Sequence variants of a minibinder against a bacterial amidase domain

The target is a bacterial N-acetylmuramoyl-L-alanine amidase domain-containing protein.

Target sequence: MPNWKPIVGLSFSSKEFDTYCHALQWNAWRPSFIVLHNTAVPTLANRPNGLNKNHIDNLVKYYRDDRKWSAGPHLFIDDHKIWVFTPLTMSGIHSPTWNKIALGVEMLGNYATEDFNKGRGAAVRENAVAAMATLCAVLGINPNTMKLHKEDPKTTHKCPGAKVNKVDVLNEVEQLLLLRHGNEHSVVHQ

Starting binder sequence: MTELEKKLREEQLKRAEKLVADPSGKLTPEEIKMLKELIKKIRKGIQPEIEDVNLVKYAEQKVA

Modelled complex:
Amino acid sequence: MPNWKPIVGLSFSSKEFDTYCHALQWNAWRPSFIVLHNTAVPTLANRPNGLNKNHIDNLVKYYRDDRKWSAGPHLFIDDHKIWVFTPLTMSGIHSPTWNKIALGVEMLGNYATEDFNKGRGAAVRENAVAAMATLCAVLGINPNTMKLHKEDPKTTHKCPGAKVNKVDVLNEVEQLLLLRHGNEHSVVHQ
Amino acid sequence: MTELEKKLREEQLKRAEKLVADPSGKLTPEEIKMLKELIKKIRKGIQPEIEDVNLVKYAEQKVA
């Protein structure tokens, strides 16, 4: 794919994603904050087994061949895995105002209608929070700079849906970072 | 606006219109509503966003 960014297309658990991000060199393109999205369509119900490699490959084909894009969002988050799409060290396409300066994190689901606090939606939320905590840690990003896509002045969408409470998500990211920092200071457990 | 961007926007409009008119019944009322909103936005000159692109892709797969 000579004119296309080298889409990663790999899936990780949250722990594996943390390891992956700590191994990256963050010197070419350095984002300033994270924008949180949901797919809206497909919904969680539309993907009862979450995302798979074929779903990701179809998105690559659609964005590159049909839309003539060079990239997409950076992460797709389902209820099992964190999928790296656009390389995290390169700019993506996900938010009209913020593409050049922000990472795009896409949660599988429609959180205008689907539950974000229970079941599969809670699992997506947990993976999204873990991914954002990792990104904030490796990039030195203050979690309070996170934006919801609907805050972009150029969007016409309500993404990621009204059931996503920004303050609650931010607090969870901050609490996870504090927990991880405390564990790092505990040398006895090594 | 580039000629490529104008062409892609026009193609997205035609695809959304075809989907709304599809007789199969496979699209939900909410999906049809979202497609109608997209049609209005494109006719006003608003560029499709990633959610709009994903909607059309998913809806086409559903009716195929």

All structures and outcomes described here were computed, and none was measured.

1. E49F made predicted binding far weaker than that of the starting design. In a binder loop, E49 had hydrogen-bonded to the target's H149, T155 and T156, including the T156 backbone, while resting against P96, T155 and H157. The mutant could not be placed reliably on the target. A phenylalanine side chain cannot form those hydrogen bonds, which probably contributed.

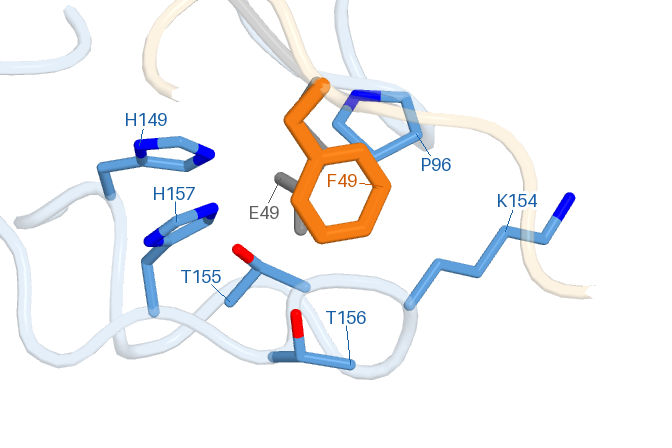
E49F overlaid on the starting pose, with the old side chain gray, the new one orange, and target residues including H149, T155 and T156 blue. Dashes in these pictures mark polar contacts in a single prediction; the text counts only contacts that most of the models share.

2. With D52S, predicted affinity was much lower. D52, in the binder's third helix, had formed a hydrogen bond with target H157, and the mutant had no dependable binding pose. Serine can also hydrogen-bond, but it is shorter and uncharged, so it may lack the reach or charge this site favors.

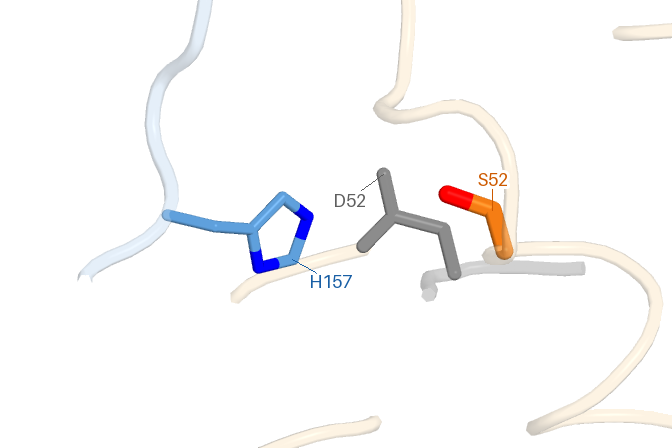
D52S superimposed on the starting pose beside target H157.

3. D52T underperformed the starting design in silico by a wide margin. Its placement was too uncertain to show whether the bond to target H157 survived. Threonine offers a hydroxyl as serine does, and the result suggested that a small polar group was no substitute for the carboxylate.

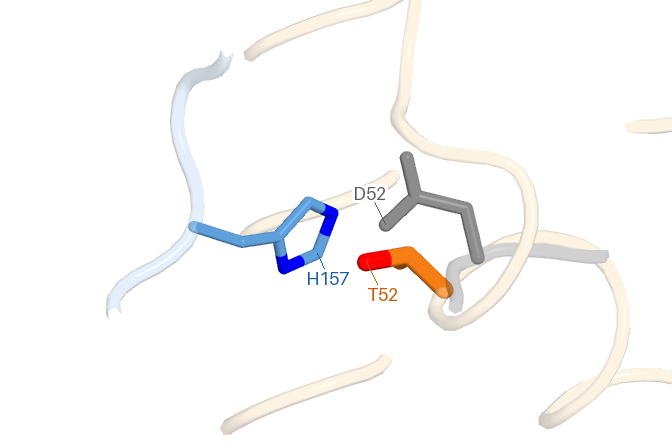
Target H157 and the D52T change, shown in the starting pose.

4. M34I/E49Q was predicted to destabilize the complex severely. M34, in the binder's second helix, had leaned on target V41, while E49 had bonded to target H149, T155 and T156. No reliable pose emerged. Glutamine keeps roughly the shape of glutamate without its charge, and isoleucine branches closer to the backbone than methionine. Either change could have been responsible.

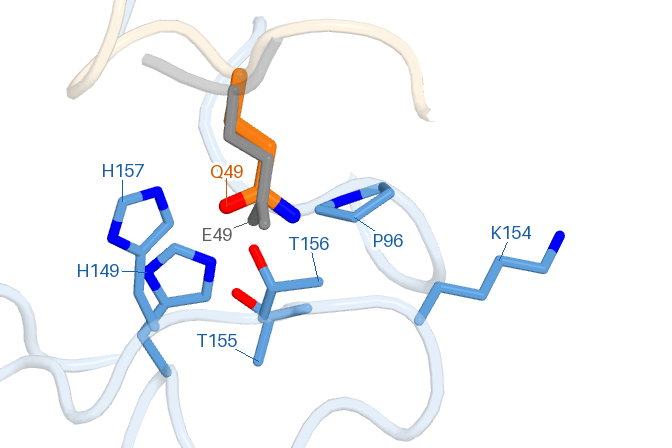
E49Q laid onto the starting pose among target P96, H149, T155, T156 and H157.

5. For E51F/N54F, predicted binding was far weaker. Both positions lie in the binder's third helix, where E51 had hydrogen-bonded to target H149 and touched H157 and C159, and N54 had bonded to and rested against target Y63. The mutant's position on the target was unresolved. Two aromatic rings may have crowded this region while removing polar contacts, but their effects could not be separated.

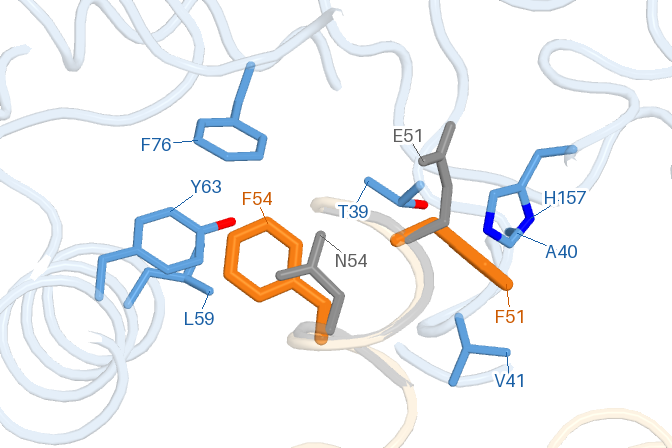
E51F/N54F overlaid on the starting pose, with target residues including V41, Y63, F76 and H157.

6. D52L gave a much lower predicted affinity than the starting design. Leucine suits a helix and branches at the same carbon as aspartate, but its side chain cannot hydrogen-bond to target H157. No trustworthy pose was found, suggesting that a similar outline was insufficient here.

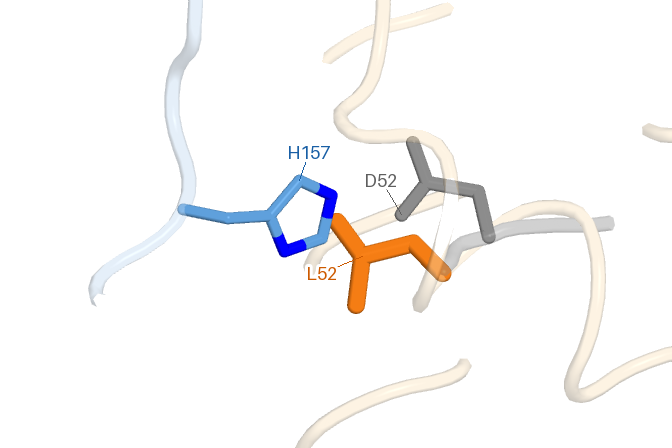
D52L placed on the starting pose next to target H157.

7. D52Q was predicted to destabilize the complex greatly, and its binding geometry remained uncertain. Glutamine could in principle bond to target H157, but it is longer than aspartate and neutral. Like serine, threonine and leucine, it removed the carboxylate, whose charge or geometry therefore seemed important.

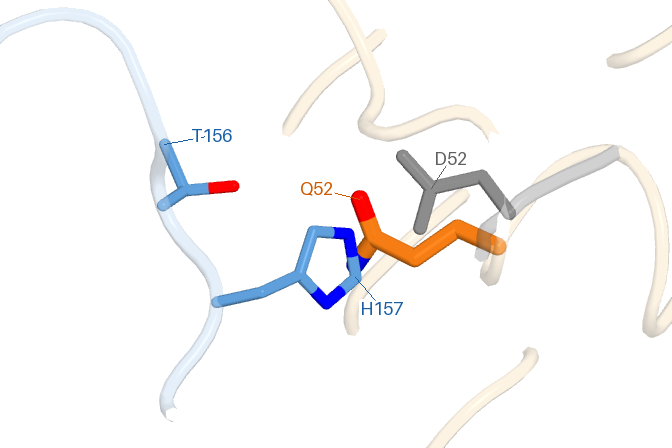
D52Q superimposed on the starting pose near target T156 and H157.

8. N54M heavily underperformed in silico. The change removed the binder amide that had hydrogen-bonded to target Y63, and the new contacts could not be assigned with confidence. Losing that bond or accommodating a longer, nonpolar side chain may have been costly. Unlike the earlier double mutant, this one isolated a sensitivity at binder position 54.

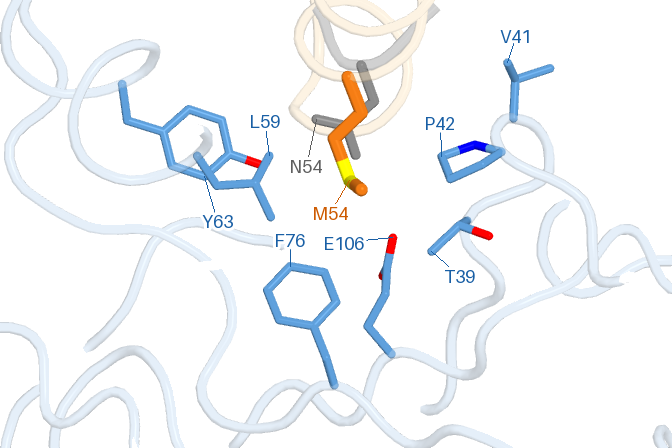
N54M with surrounding target residues, including T39, Y63, F76 and E106.

9. With Q12F/I46T, predicted binding was much weaker. Q12, in the binder's first helix, had hydrogen-bonded to target R67, and the binder's loop residue I46 had lain against target T156. The mutant put a bulky ring at one site and a smaller, more polar group at the other. It had no reliable pose, and neither change could be blamed individually.

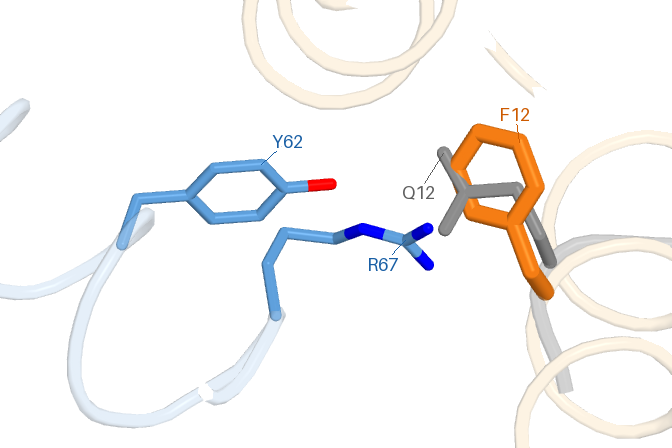
Q12F laid onto the starting pose beside target Y62 and R67.

10. R15Q/E49L lowered predicted affinity sharply, leaving the starting sequence as the best design so far. R15, in the binder's first helix, had formed a salt bridge with target D66 and a hydrogen bond with Y62. Glutamine cannot keep that salt bridge, and leucine cannot reproduce the hydrogen bonds of binder E49. The pose was uncertain, and either loss could have mattered.

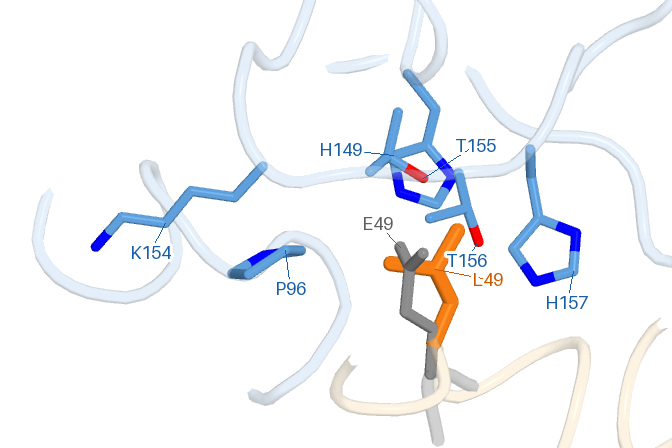
E49L overlaid on the starting pose, with target residues including P96, H149, T155 and T156.

11. K57Q made predicted binding far stronger, and this mutant became the best design so far. In the binder's third helix, K57 had lain against target N58, L59 and Y62; glutamine kept the contacts with L59 and Y62. Elsewhere, binder Q12 gained a hydrogen bond to target Y62, and binder R15 settled against target D66. A shorter, neutral side chain may suit this partly hydrophobic surface better than a lysine with no salt-bridge partner on the target.

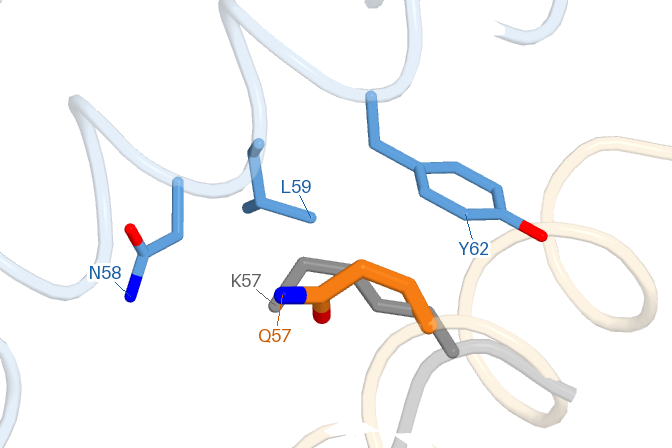
K57Q alongside target N58, L59 and Y62.

12. R15Y, added to the K57Q design, was predicted to destabilize the complex substantially and was not kept. Arginine had touched target Y62 and formed a salt bridge with D66, whereas tyrosine made no consistent target contact. Binder Q12 also lost its hydrogen bonds to target Y62 and R67, and the binder's L8 backbone lost its bond to R67. New contacts from binder N54, V56 and Q61 to target E106, Y62 and R47, respectively, did not compensate. The salt bridge plausibly helped hold the first helix in place.

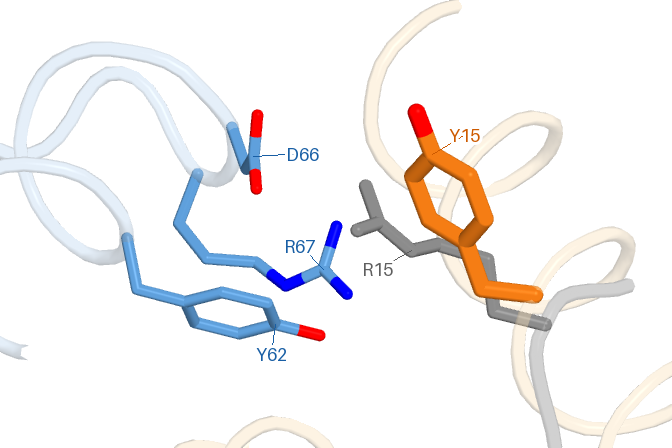
R15Y near target Y62, D66 and R67.

13. R9N/I50V outperformed the K57Q design in silico, and both changes were carried forward. In the binder's first helix, R9 had only grazed target R67, while N9 hydrogen-bonded to it and removed a nearby positive charge. In the third helix, the smaller V50 kept isoleucine's contacts with target Y63, W69, P73 and H94. Binder E51 gained a hydrogen bond to target H37 but lost packing against H157 and C159, and binder Q12 no longer rested on R67. The new bonds may have helped, although neither change was tested alone.

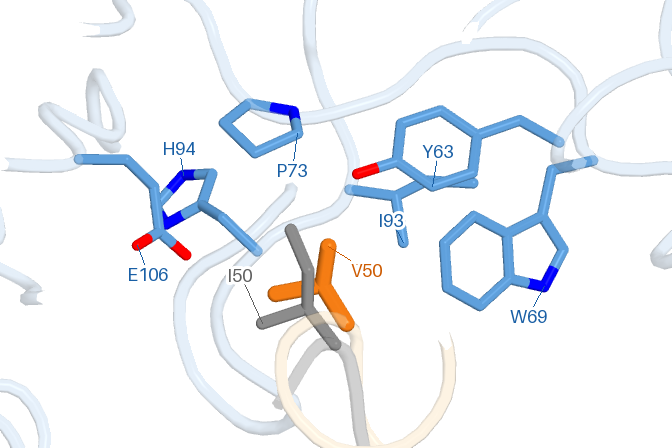
I50V among target residues including Y63, W69, P73 and H94.

14. For Q12R, predicted affinity was far lower than for the best design so far, and the change was dropped. Glutamine had hydrogen-bonded to target Y62 and R67, whereas arginine merely brushed D66 and K68. The bonds from the binder's L8 backbone and N9 to R67 also disappeared, as did the contact between binder Q57 and target L59. A long, positive side chain near target R67 and K68 may have unsettled the first helix.

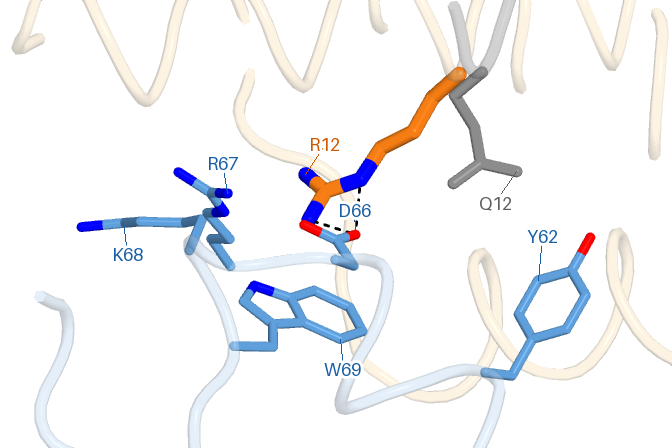
Q12R with target Y62, D66, R67, K68 and W69.

15. Q12L was predicted to stabilize the complex and joined the retained changes. Leucine gave up the hydrogen bonds to target Y62 and R67 and only lightly touched R67. Binder E60, however, now bonded to and rested against Y62, and binder Q61 bonded to target R47. Packing was lost between binder R15 and target Y62, and between binder V50 and target H94. Leucine's own contacts did not explain the gain. Being neutral, moderate in size and helix-favoring, it may have helped its neighbors engage.

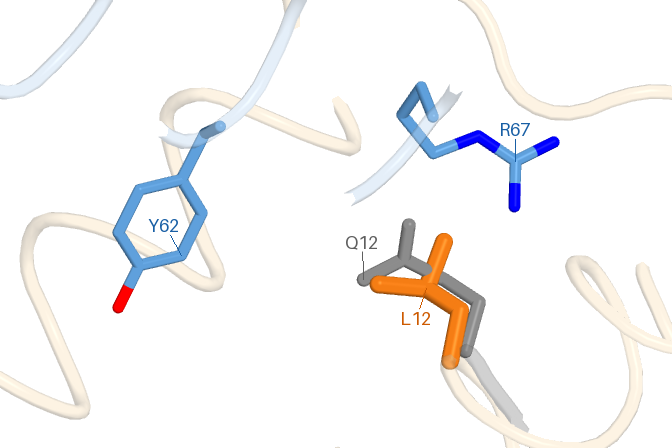
Q12L beside target Y62 and R67.

16. With E60I, predicted binding was weaker than for the best design so far, so glutamate stayed. Isoleucine, in the binder's third helix, still lay against target Y62 but could not hydrogen-bond to it. Binder Q61 lost its bond to target R47, and binder V50 exchanged contact with target I93 for H94. The missing polar contacts were a likely cause.

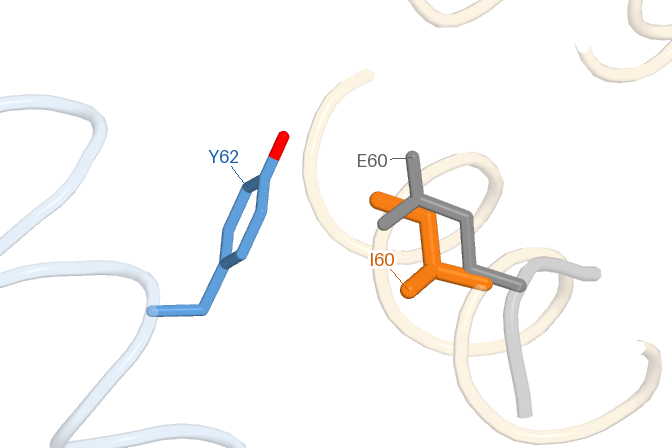
E60I next to target Y62.

The best design overall was mutant 15, carrying R9N/Q12L/I50V/K57Q. Its predicted binding was far stronger than that of the starting design, and its interface was modelled with confidence.

Final binder sequence: MTELEKKLNEELLKRAEKLVADPSGKLTPEEIKMLKELIKKIRKGIQPEVEDVNLVQYAEQKVA

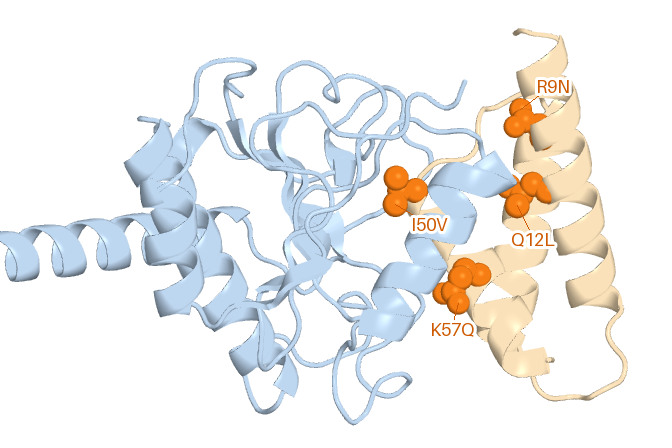
The whole final complex, with the target pale blue, the binder pale orange and the side chains that differ from the start as orange spheres.

The predictions favor an acidic cluster facing this target's histidines. Binder E49 bonded to target H149, T155 and the T156 backbone, binder E51 to target H37 and H149, and binder D52 to target H157. The evidence was clearest for D52 and E49, since E51 was changed only together with N54. Binder N54 is also best kept as a small amide that can bond to target Y63.

Beside this cluster, the models placed compact hydrophobic residues, binder V50 and V53, against target Y63 and W69. Binder M34, L55 and Y58 covered target V41, and binder K41 and I46 met target T156, although none of these positions was varied alone. Farther along the third helix, the predictions favor neutral glutamine over lysine at 57, and glutamate over isoleucine at 60, both facing target Y62.

In the binder's first helix, the favored arrangement pairs R15 with target D66, preserves the bonds from N9 and the L8 backbone to target R67, and places leucine at 12. The predictions argue against arginine at 12, giving up the salt bridge at 15, removing the carboxylate at 52, or trading the hydrogen bonds at 49, 54 and 60 for hydrophobic bulk.